# Interface variants of a minibinder against an SRPBCC family protein

The target is a member of the SRPBCC protein family. Its binding site combines a methionine-rich helical surface with neighboring strands and loops that carry charged and aromatic side chains.

Target sequence: MKHSGSIVINKSIELVARLFADPANLKEYQDGFQRKELISGESGKNGAVSKMYYDDGKRKMELTETITSNNLPHSFEAFYHHKHMDNTMKCNFTALDENSTRYDYEFEYTRIDWVMPKLMAVLFPGMYRKHGDKWMQQFKDFVERND

The starting design is a three-helix minibinder of 65 residues: MSLEEKLIEIIFESKAEGVSDSKVLQKIERAIDEYEAAGDPKYADEVDFVSDLLIMLLYNFKDSN

All structures and binding effects described here are predicted by computation, and none has been measured in a laboratory. Each variant is built on and compared with the baseline, the best design up to that point. Mutations always refer to the binder.

## Side chains along the three helices

When the binder is modified by D33K, its predicted affinity holds steady. In helix 2, D33 forms a salt bridge with target K58, whereas lysine finds no stable partner. New interactions of binder D48 and D52 with target R59 may offset the loss. The starting design remains the baseline.

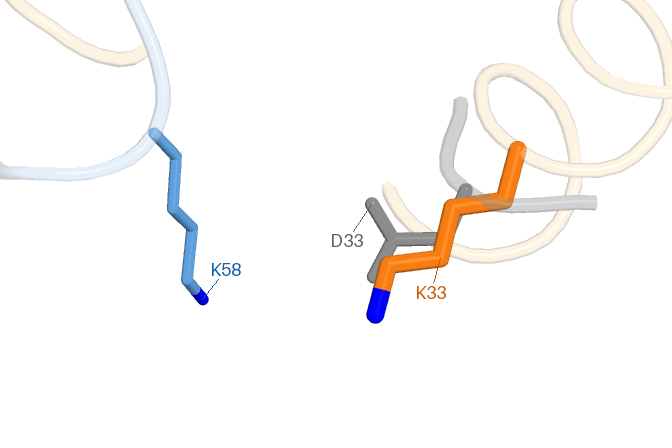
D33K beside target K58, with the old side chain in gray, the new one in orange and target residues in blue. In every panel, a dashed line is a polar contact in that particular model; the text goes by what most predictions agree on, which may be fewer bonds.

The F12Y variant keeps its predicted affinity and is not adopted. Either ring at this helix 1 position rests against target L119 and L123, and the added hydroxyl makes no new contact.

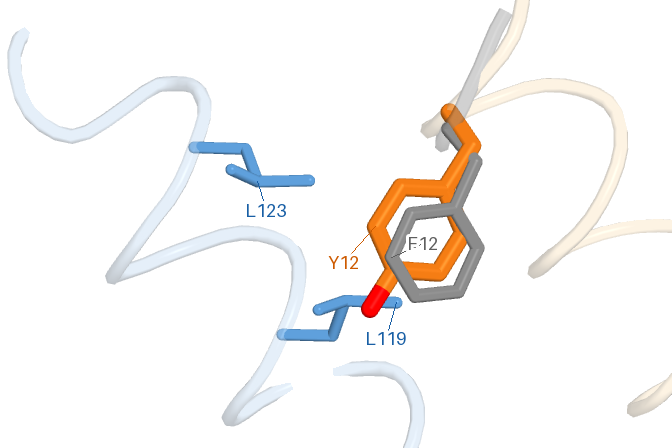
F12Y with target L119 and L123.

M56I, in helix 3, has a neutral influence on modelled binding and is set aside. The shorter, branched isoleucine loses target L63 but retains M61, H82, M85 and the backbone hydrogen bond to H131, which suggests that reaching L63 matters little.

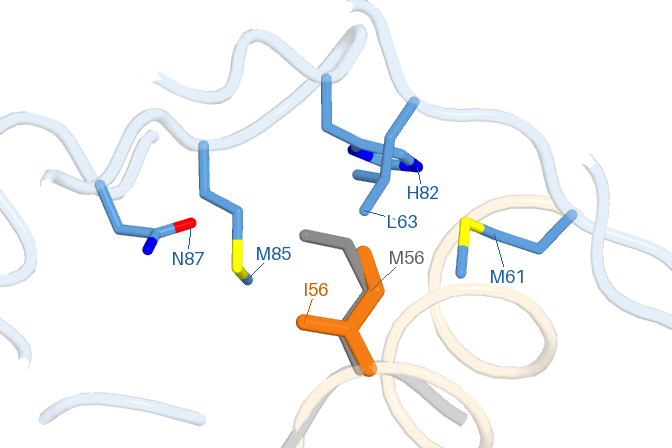
M56I among target M61, L63, H82 and M85.

Together, E29D and D52A are predicted to make the binder more potent than the baseline. In helix 2, E29 has no lasting contact, while aspartate forms salt bridges with target K58 and R59 and a backbone hydrogen bond to R59. In helix 3, alanine gives up the hydrogen bond from D52 to target H82 but still touches H82 and M61. The gain could reflect better charge pairing, removal of a carboxylate beside a methionine, or both. The pair is carried forward.

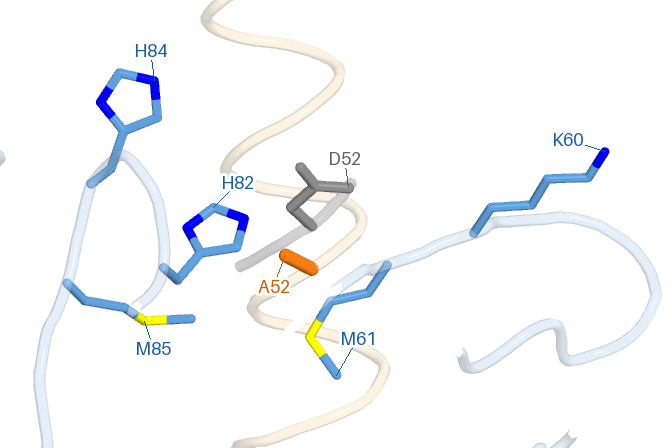
D52A near target M61, H82 and M85.

## The C-terminal loop and the helical contacts

Modelled in complex with the target, the variant carrying Y59F and D63F seems no different as a binder. In the binder's C-terminal loop, Y59 only grazes target H131, whereas phenylalanine lies against D31, G32 and D56. Position 63 has no stable contact before or after. Losses elsewhere, including the salt bridge from binder E36 to target R59, may cancel any benefit, and neither mutation is kept.

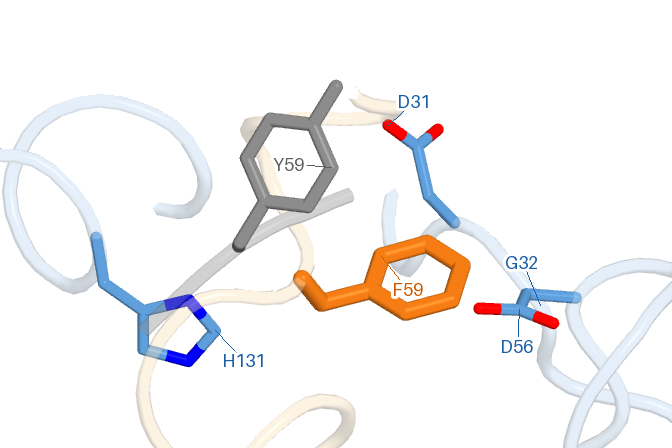
Y59F with target D31, G32, D56 and H131.

If M56R is engineered into the binder, the target is expected to find it an unchanged partner. Arginine preserves the contacts with target M61, L63 and H131 and trades M85 for a hydrogen bond to N87. Its aliphatic stem plausibly stands in for methionine, which stays in the baseline.

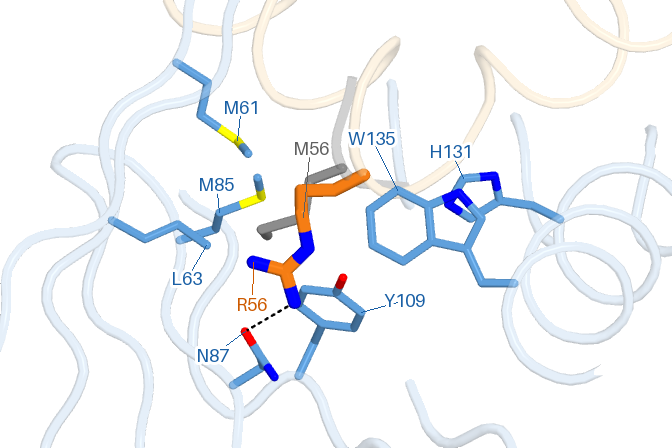
M56R among target M61, L63, M85 and N87.

With I11M and N60A introduced, computed affinity stays level. In helix 1, methionine exchanges target L123 for L119 within the same hydrophobic patch. In the loop, alanine replaces a backbone hydrogen bond to target K134 with packing against K130, H131 and K134. These exchanges appear to balance, and the pair is not retained.

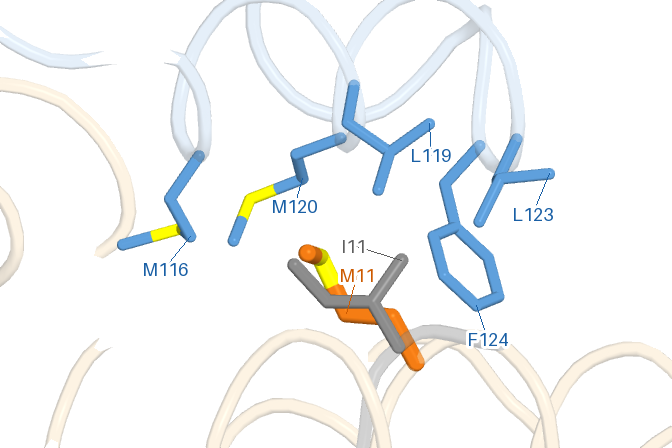
I11M with target M116, L119, M120, L123 and F124.

The E36D variant retains its predicted affinity, leaving the baseline as it is. The shorter acid in helix 2 no longer reaches target R59. That salt bridge seems dispensable, perhaps because binder D29 already engages the same arginine.

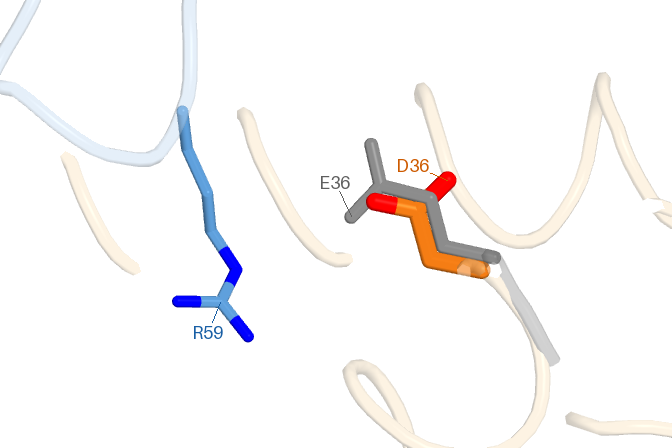
E36D and target R59.

K15L and L58S jointly have a neutral effect on predicted binding. Leucine at position 15 still touches target L123 but loses F124 and the hydrogen bond to the L123 backbone. Serine at loop position 58 swaps hydrophobic contacts with target M120, M127 and Y128 for hydrogen bonds to D31, H131 and W135. The new polar bonds may compensate for the lost packing. Neither mutation goes forward.

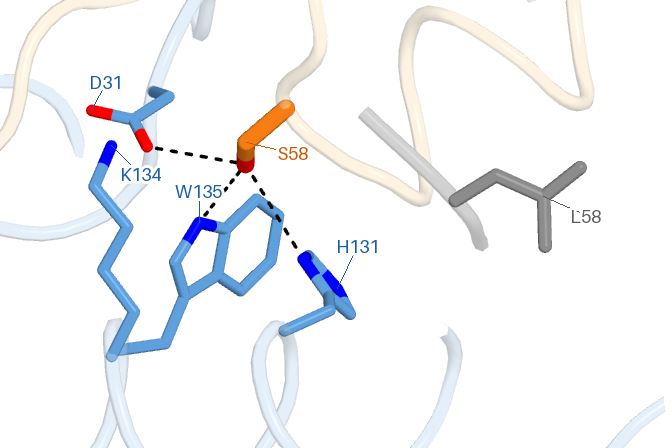
L58S with target D31, H131, K134 and W135, the old binder superimposed on the new pose.

## The hydrophobic surface around target M116 and its periphery

L53K is predicted to render the binder less potent than the baseline and is rejected. In helix 3, leucine sits against target M116 and P117. Lysine keeps P117, reaches M85 and hydrogen-bonds to Y109, but leaves M116, as do binder I8 and a hydrogen bond from binder E4. Placing a charge in these largely nonpolar surroundings probably costs more than the new bond returns.

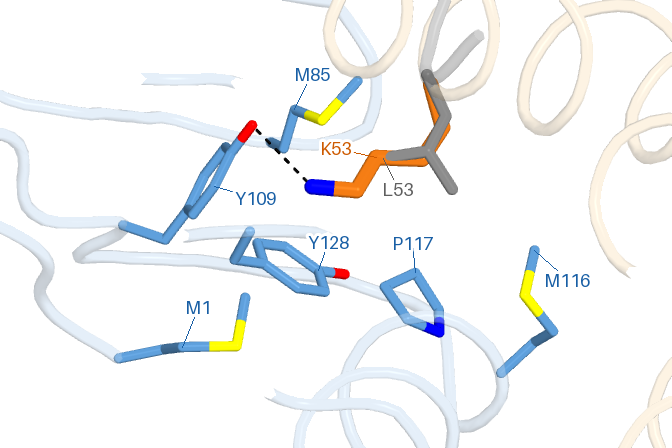
L53K among target M85, Y109, M116 and P117.

In the modelled complex, the variant with E4F and I11L appears to bind about as well as the baseline and is not adopted. Near the start of helix 1, phenylalanine maintains contact with target W114 but cannot reproduce the glutamate's hydrogen bonds to the backbone of V115 and M116. Leucine at position 11 reaches target L119 in place of L123. A neutral pair can conceal opposing effects, which this variant alone cannot separate.

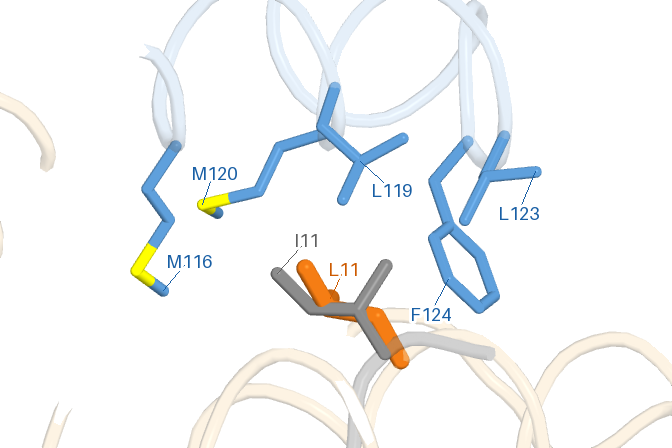
I11L with target M116, L119, M120, L123 and F124.

If K62G is built into the loop, the binder is predicted to be an equally tight partner. Lysine only brushes target D56 and glycine has no persistent contact, so little appears to be at stake. The baseline keeps K62.

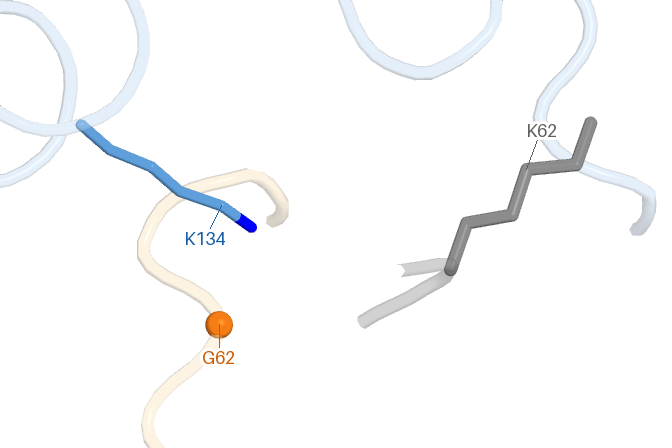
K62G and target K134, the old binder superimposed on the new pose.

When the binder is modified by I11L alone, its predicted affinity rises. Leucine again trades target L123 for L119 while keeping M116, M120 and F124. Methionine reaches the same residues, with no net gain when paired with N60A, so leucine's shape may matter. The result also suggests that E4F masks this benefit in the earlier pair. I11L joins the baseline.

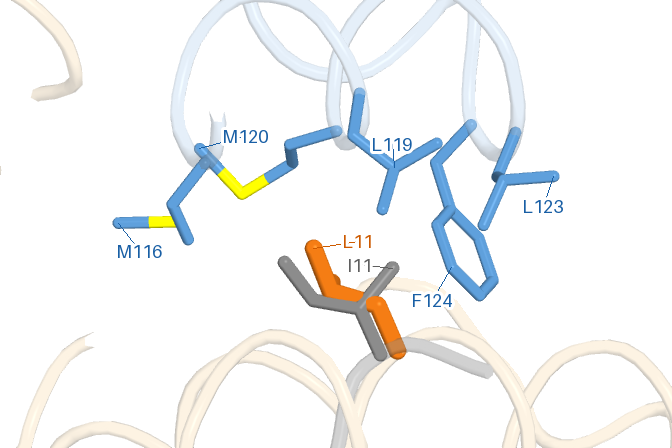
I11L beside target M116, L119, M120, L123 and F124.

The E4D variant loses predicted affinity and is discarded. Glutamate lies against target W114 and M116 and accepts hydrogen bonds from the backbone of V115 and M116. Aspartate only skims these residues, and the pose shifts. It has the same charge but is one methylene shorter, which points to reach as a requirement here.

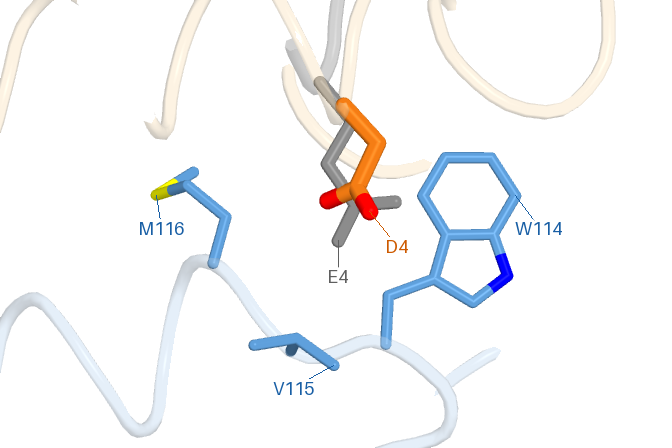
E4D with target W114, V115 and M116.

V50F, in helix 3, strongly favors predicted binding and is carried forward. Valine contacts target W114 and M116, and phenylalanine extends to P117 as well. The binder settles into a shifted pose in which its I28, D45 and F49 gain contacts with target M116, W114 and I112, respectively, while some other contacts lapse. The ring probably covers this nonpolar surface more fully, although the repositioning may share in the large gain.

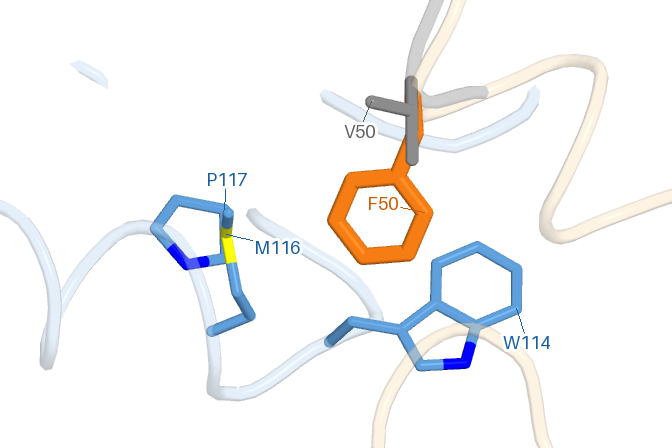
V50F with target W114, M116 and P117.

## The strand edge and the target's W114 region

I55V with L58G is expected to leave the binder equally potent, and the pair is not kept. In helix 3, valine retains target R59, K60 and M61 but loses D56. Binder L58 now rests against target K134 and W135, whereas glycine makes only a glancing contact with H131. Either the lost packing contributes little, or gains elsewhere, such as binder L53 against target P117, make up for it.

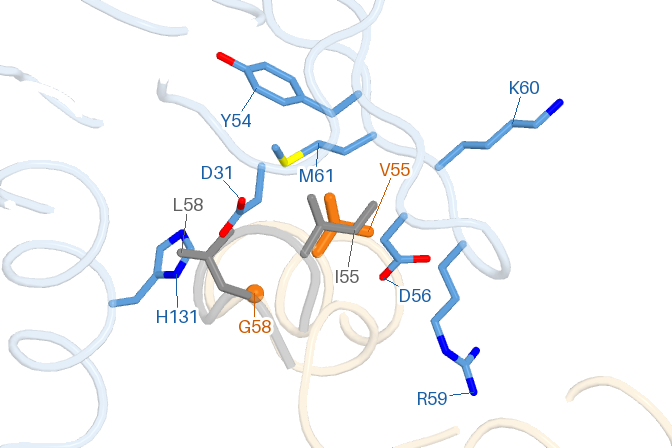
I55V and L58G near target D56, R59, K60, M61 and H131.

Modelled with the target, the E4V variant is seemingly a far weaker binder and is rejected. Valine touches only target W114 and cannot hydrogen-bond to the backbone of V115 and M116 through its side chain. Binder F50 also loses W114. Along with the aspartate and phenylalanine variants, this suggests that the glutamate's hydrogen bonds anchor this end of the interface.

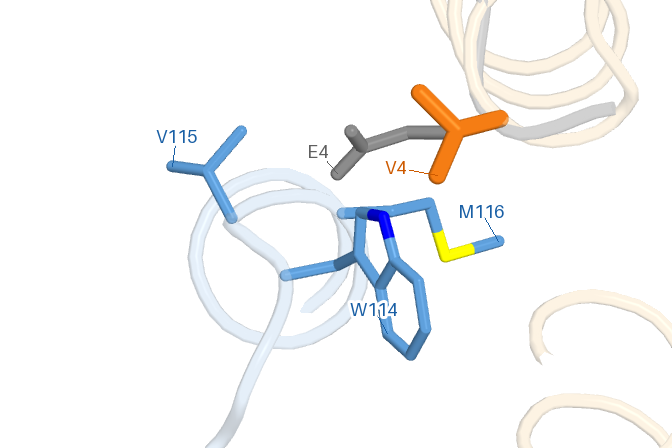
E4V with target W114, V115 and M116.

## The interface as a whole

The best design carries I11L, E29D, V50F and D52A, and it is predicted to bind far better than the starting design, with a confidently modelled interface.

Its sequence is: MSLEEKLIEILFESKAEGVSDSKVLQKIDRAIDEYEAAGDPKYADEVDFFSALLIMLLYNFKDSN

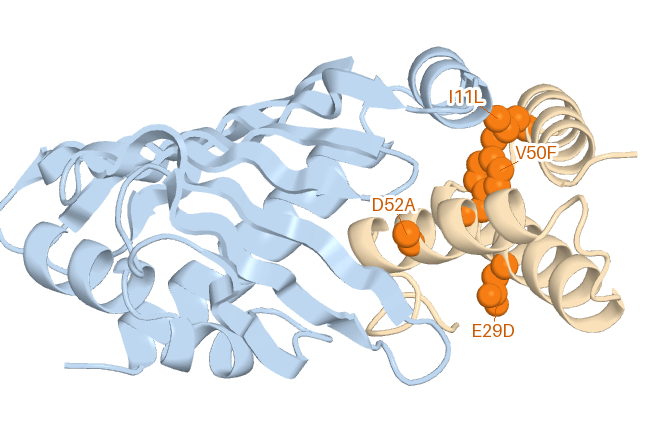
The whole final complex, with the target in pale blue, the binder in pale orange and the side chains of I11L, E29D, V50F and D52A as orange spheres.

The predictions favor a binder that covers the target's hydrophobic stretch from W114 to F124, with phenylalanine at binder position 50 and leucine at 11. They also favor glutamate at position 4, long enough to hydrogen-bond to the backbone of target V115 and M116. Aspartate at 29, facing target K58 and R59, and alanine at 52, against target M61 and H82, are supported as a pair.

Binder positions 12, 33, 36 and 56 and much of the C-terminal loop tolerate the mutations tried, some only in pairs, without predicted benefit. The changes the predictions disfavor are shortening the acid at position 4, replacing it with a nonpolar side chain, and putting lysine in place of the hydrophobic leucine at position 53.